The target is the Ubiquitin fusion degradation protein UFD1 N-terminal subdomain 2 domain-containing protein from Apicomplexa, or possibly one domain of it: MMQQLCLKEGDIVRVTSISLPKGTFVKLKPCSKDFMELSNHRTVLETALRNYATLTIGDNIVIHYLGKTYEIKIVDLKPAFACTIIETDVEVEFEEPFESKHNND

The starting binder is a 79-residue minibinder: SSEYFTFKDGKLIALEPNANGERETLEYDEKTDTLKVSLEDKNGNETVVKSSKVSSLFVGDKLRFIFKDPNRAYELEKQ

Structure prediction before any mutation:
């Protein structure tokens, strides 16, 4: 049961297939500093994004690289809340990672 | 493009069959955030076309399911 639509037996729903707009900008927030400490983190991300057809604000990107798993949250996206990134040049900006490893230095 | 579905037995079933007598069905599992798209033939046999995690949000009164792998979404509007 899809609770948000409050469907009852016999209700009629119109289902429309829509194309998402092409993304031009994404802001990402890594879950830990470990990802940003990779010297090639931008290349690793660009390679991983080729496996994604769409991005949605609030979702996480999961990257498996050299036996480690990195999670990166999508915190902003233009021009829309959800965008296709297939065959697009998407500008990427990184936000400060979530707190996970504190340095006392 | 759009198509009309009726809600029956916890899933959406297309009102009109395709040329092969098959009806598209949509079933959303809230526990796993998974949308299953299937074809059901006249004998009740089901062939799963796609079953994958989706993101969901409202755009006005319409519920939008967004696939992560293809570049499209399904938008649902209760009639």
């Amino acid at each position: 049961m899809m609770q948000q639509l409050c469907l009852k037996e016999g209700d009629i729903v119109r289902v429309t297939s829509i194309s998402l707009p092409k993304g031009t900008f994404v802001k990402l927030k890594p879950c830990s500093k470990d990802f940003m400490e990779l010297s090639n983190h931008r290349t690793v991300l660009e390679t991983a994004l080729r496996n994604y057809a769409t991005l949605t604000i609030g979702d996480n990107i999961v990257i498996h690289y050299l036996g480690k798993t990195y999670e990166i949250k999508i915190v902003d996206l233009k021009p829309a809340f959800a965008c296709t990134i297939i065959e697009t040049d998407v500008e990427v900006e990184f936000e400060e990672p979530f707190e996970s490893k504190h340095n006392n230095d | 493009s759009s198509e009309y579905f009726t809600f029956k037995d916890g899933k959406l079933i297309a009102l009109e069959p395709n040329a092969n007598g098959e009806r598209e069905t949509l079933e959303y599992d809230e526990k796993t955030d998974t949308l299953k798209v299937s074809l059901e033939d006249k004998n009740g046999n089901e062939t799963v076309v796609k079953s994958s995690k989706v993101s969901s949000l409202f755009v006005g009164d319409k519920l939008r399911f967004i696939f992560k792998d293809p570049n499209r979404a399904y938008e649902l509007e209760k009639q």

The site centers on the target strand running from G10 to S19. Binder strands 1 and 7 pair with it through backbone hydrogen bonds, while nonpolar side chains gather around its I12, V13 and V15. Binder strands 5 and 6 reach a further surface that includes the target's T54, T56, D59 and F81.

Every structure and outcome here comes from computational prediction, and no binding has been measured. Each mutant is made from the working design, the best so far, and is compared with it.

The first mutant, R64K in binder strand 6, comes out level with the starting design in the prediction. The arginine only grazes the target's I18, whereas the lysine rests against the target's F81. Exchanging one flexible, positive side chain for another shifts the contact without evident benefit, so R64 stays.

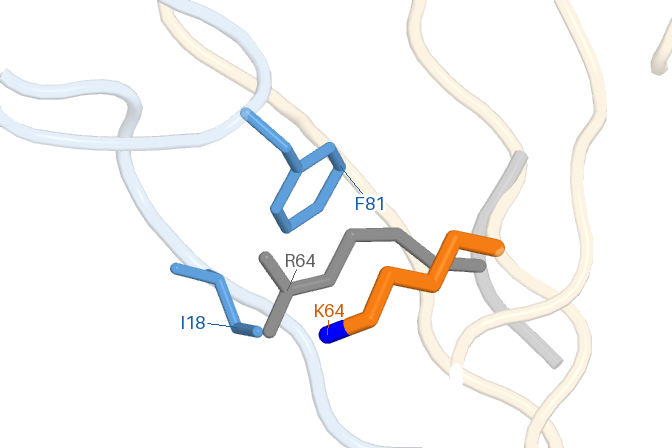
R64K beside target I18 and F81, with the old side chain in gray, the new one in orange and target residues in blue. In every panel, a dashed line is a polar contact in that particular model; a bond that most other predictions lack is treated as absent in the text.

E30P, in a binder loop, makes no appreciable difference in silico. The glutamate lies against the target's Q3, and the proline finds no lasting partner. That contact appears dispensable, but removing it gains nothing, and the edit is dropped.

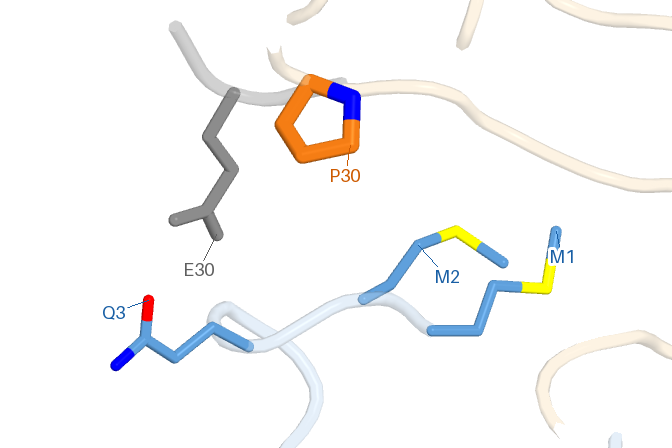
E30P with target M1, M2 and Q3.

R72P places a proline in strand 7, and the mutant is on a par with the working design by the score. Both side chains merely skim the target's S17 and I18. Elsewhere, binder L26 and Y74 lose their packing against target V15, at no apparent net cost. R72 is retained.

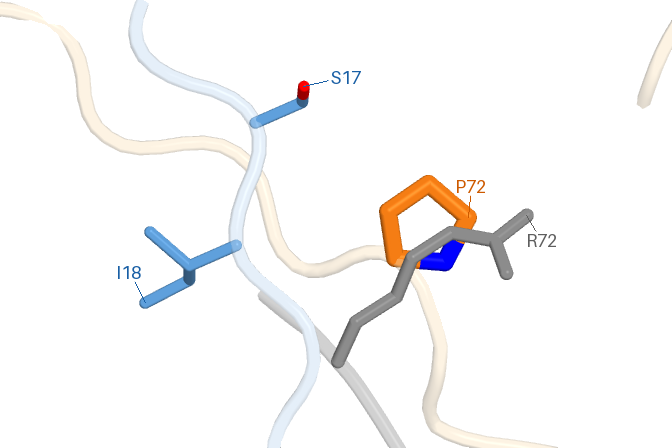
R72P near target S17 and I18, with the old binder laid onto the new pose.

Shortening an acidic side chain in strand 7 with E77D leaves the prediction essentially unchanged. Aspartate keeps both the backbone hydrogen bond and the salt bridge to target R14, and binder K78 adds a hydrogen bond to the backbone of target L5. Either acid seems able to reach the arginine, and the working design keeps E77.

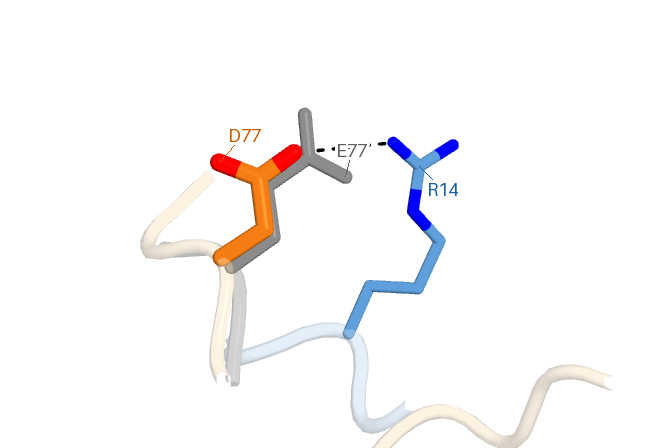
E77D opposite target R14.

The next mutant combines Y28L in strand 3 with D69E in a loop, and it ties with the working design in silico. Tyrosine 28 touches the target's M2, and leucine touches M1 as well. Position 69 trades a faint contact with target A53 for one with N51.

Around target R14, binder S2 gains a hydrogen bond and the like charge of binder K62 is no longer close, but the salt bridge from binder E77 disappears. These changes may offset one another. Neither edit is kept.

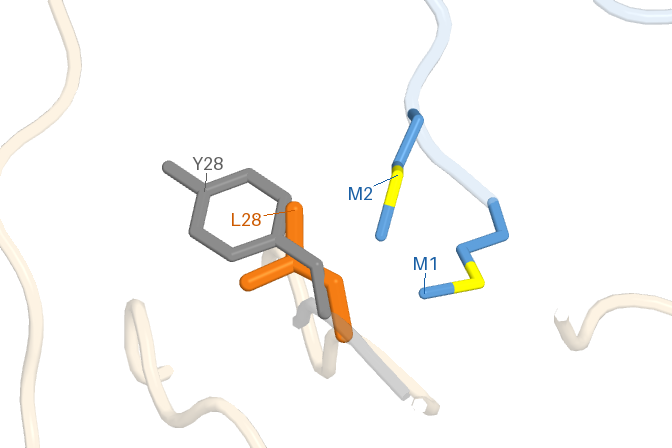
Y28L with target M1 and M2.

R64Y returns to strand 6 and outperforms the working design in silico by a wide margin. Where arginine only brushes target I18, tyrosine packs against both I18 and F81. Binder V59 also meets target F81, binder N71 gains a hydrogen bond to target T84, and the contact of binder S2 with target T16 turns from packing into a hydrogen bond.

Lysine at position 64 also reaches F81, to no advantage, so touching that residue is evidently not enough. A broad, uncharged ring probably covers this nonpolar patch better than a slender, charged chain can. R64Y enters the working design.

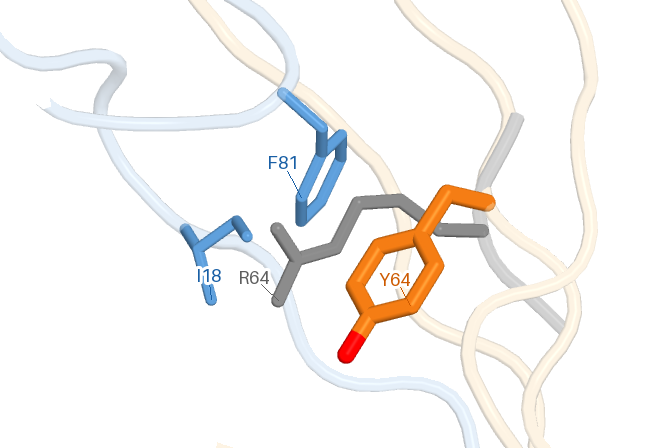
R64Y with target I18 and F81.

With E3L and K8E together in strand 1, the mutant comes out neither ahead nor behind in the prediction. Position 3 holds target V15 through a backbone hydrogen bond, which leucine makes just as glutamate does. Position 8 stays at the fringe of target E9 whichever charge it carries. Binder D9 no longer has its charge near that of E9, with no visible reward, and both edits are set aside.

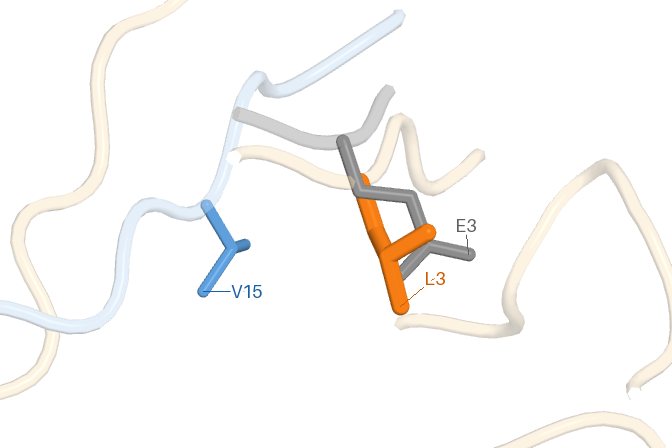
E3L alongside target V15.

Y28F removes a hydroxyl group from strand 3 and is equivalent by the score. Either ring lies against the target's M1 and M2, which suggests that the hydroxyl contributes little. The tyrosine remains.

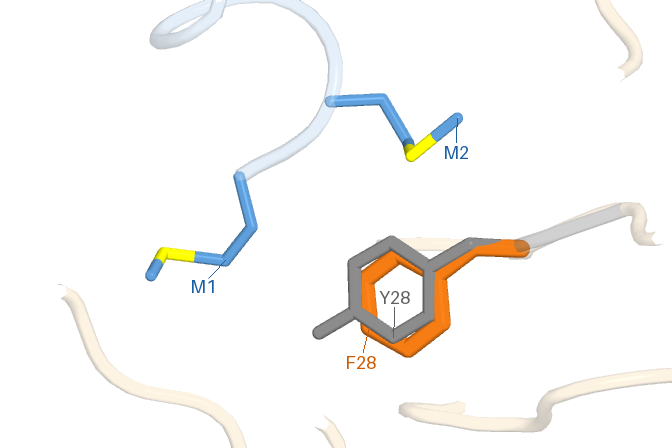
Y28F next to target M1 and M2.

N71P, in the loop leading into strand 7, comes out ahead in the prediction. The asparagine has a backbone hydrogen bond with target L20, packs against target T54 and T84, and hydrogen-bonds to T84. In this model the proline gives up those hydrogen bonds, keeps the packing and extends it to target I86. At target I18, binder E75 makes contact as Y64 and A73 lose it.

The nonpolar ring may suit the surface by I86, and proline's restricted backbone may also steady the loop. The working design now carries R64Y and N71P.

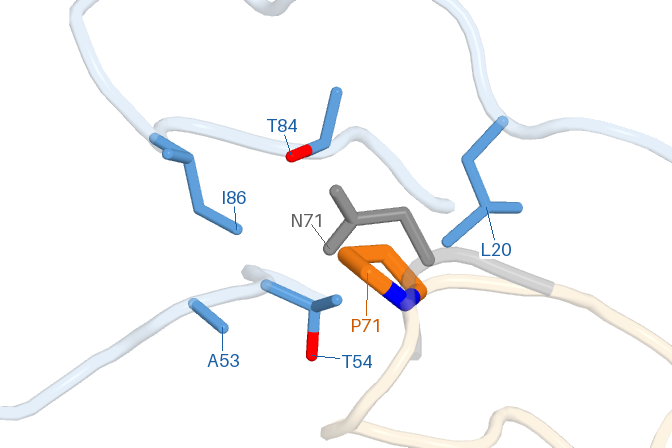
N71P among target L20, A53, T54, T84 and I86.

E77D is tried on this updated background and again matches the working design in silico. The backbone hydrogen bond and salt bridge to target R14 persist, while packing lapses between binder L12 and target M2 and between binder Q79 and target V13. The length of this acid still seems unimportant, and the edit is not adopted.

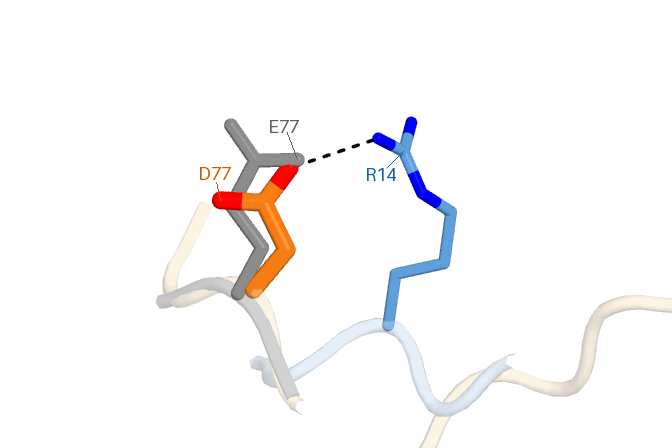
E77D and its target neighbor R14.

L26K, in strand 3, is inferior by the score. Leucine sits against target V15, which lysine hardly reaches. Binder T6 also loses its hydrogen bond to the backbone of target D11, and binder Q79 shifts its packing from target V13 to R14. A charged group is costly to remove from water, so lysine is probably a poor cover for the nonpolar valine. L26 stays.

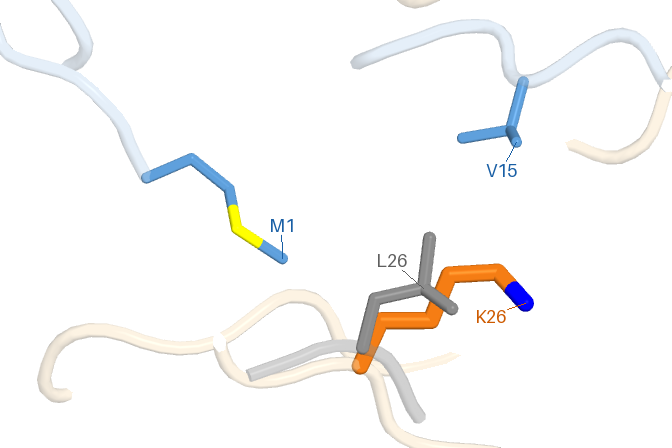
L26K with target M1 and V15.

L57R, in strand 5, is superior by the score. The leucine contacts only target F81. Arginine preserves that contact, adds packing against target T56, donates a hydrogen bond to the backbone of target I57 and forms a salt bridge with target D59. Nearby, binder I66 reaches F81 and the backbones of binder F67 and K68 bond to target T54, although binder P71 loses contact with T54 and binder Q79 with target V13.

Arginine's aliphatic stem can apparently stand in for leucine while its charged tip finds polar partners, which the lysine at position 26 lacks. L57R joins the working design.

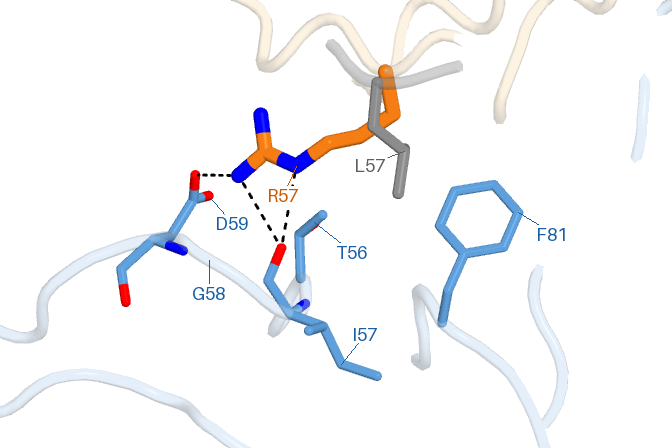
L57R with target T56, I57, G58, D59 and F81.

The strand 7 mutant E75I underperforms severely in silico. Isoleucine keeps the backbone hydrogen bond with target T16 and even adds packing against target I18. The losses lie farther off: binder S55 lets go of target T56 and D59, and binder F67 loses its backbone hydrogen bond to target T54, while binder Q79 gains contact with target V13 and R14.

The local contacts do not explain so large a drop, though the distant changes suggest that the binder may sit differently. E75 is kept.

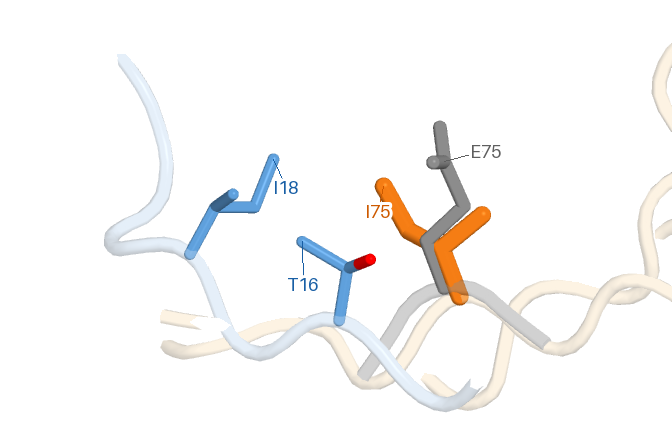
E75I beside target T16 and I18.

Y74F, also in strand 7, draws level in the prediction. Phenylalanine lies against the target's V15 and S17 just as tyrosine does, so the ring seems sufficient for this contact. The working design is unchanged.

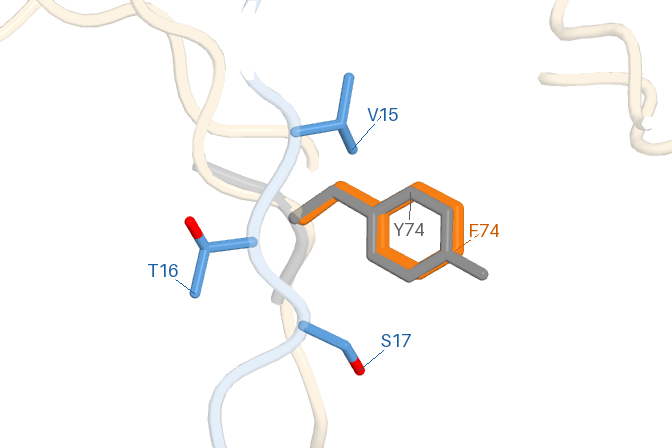
Y74F along target V15, T16 and S17.

Pairing V37I in strand 4 with the loop edit P70I gives a mutant that outperforms the working design in silico. Position 37 has no persistent contact with the target before or after. Proline 70 has none either, and isoleucine there only brushes target A53 and T54.

The neighbors change more. Binder I66 now packs against T54, and binder K68 forms a backbone hydrogen bond with A53 while losing its bond to T54 and its salt bridge to target D59. Binder D69 loses contact with A53. Replacing the proline may let the loop settle differently, but V37I could act through the binder's own packing, and neither edit is tested alone. Both are carried forward.

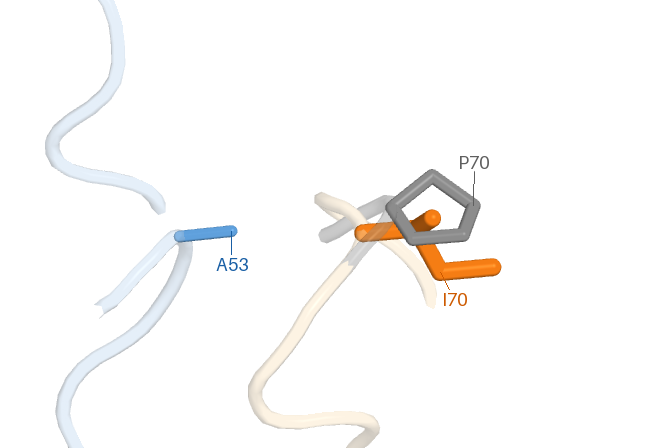
P70I near target A53.

R72W, in strand 7, produces no real change by the score. Arginine here hydrogen-bonds to the backbone and side chain of target S17, whereas tryptophan spreads over target S17, I18 and S19. Binder F65 also loses contact with target M1. Trading hydrogen bonds for packing looks like an even exchange, and R72 stays.

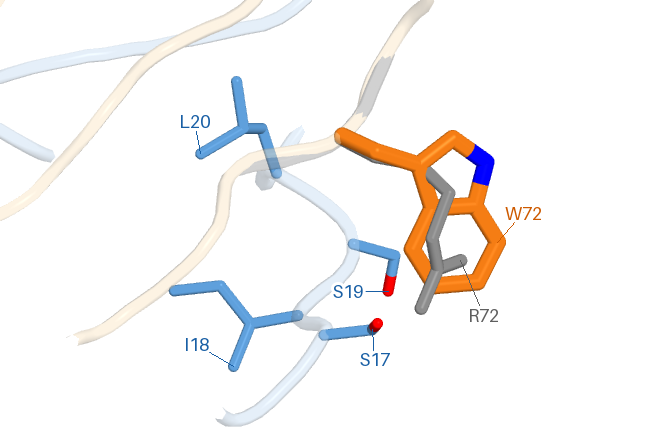
R72W with target S17, I18, S19 and L20.

The best design overall carries V37I, L57R, R64Y, P70I and N71P, and it comes out far ahead of the start in the prediction, with a confidently modelled interface: SSEYFTFKDGKLIALEPNANGERETLEYDEKTDTLKISLEDKNGNETVVKSSKVSSRFVGDKLYFIFKDIPRAYELEKQ

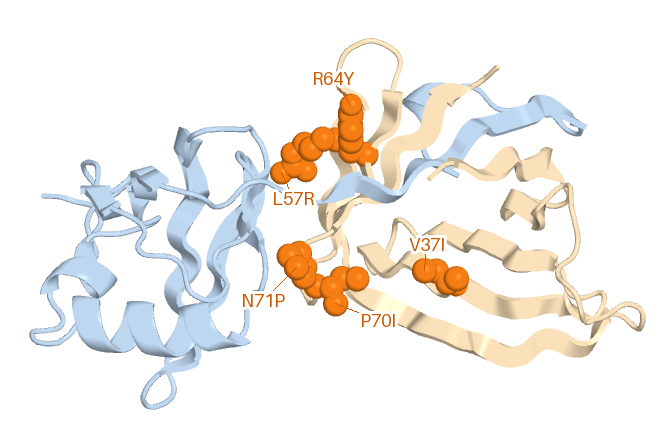
The whole final complex, with the target in pale blue, the binder in pale orange and the side chains that differ from the start as orange spheres.

Against this target, the predictions favor a binder whose strands 1 and 7 pair with the target strand from G10 to S19, backed by nonpolar side chains. Binder F5, L26, Y74 and L76 surround target V15, and an acid of either length at binder position 77 meets target R14. Around target F81, they favor an aromatic ring at binder position 64, where tyrosine does far more than arginine or lysine. They also favor arginine at position 57, which can both pack on F81 and pair with target D59.

In the loop before strand 7, the preference is for proline at position 71, against target T84 and I86. In the final model this proline also has the backbone hydrogen bond with target L20. Isoleucines at binder positions 37 and 70 are supported only as a pair.

The predictions argue against lysine at binder position 26, beside the nonpolar target V15, and strongly against replacing binder E75 with isoleucine. They are largely indifferent to the edits tried at binder positions 3, 8, 28, 30, 69, 72 and 74. Overall, they favor keeping the strand pairing, covering the target's nonpolar patches, and adding charge where the target offers it a partner.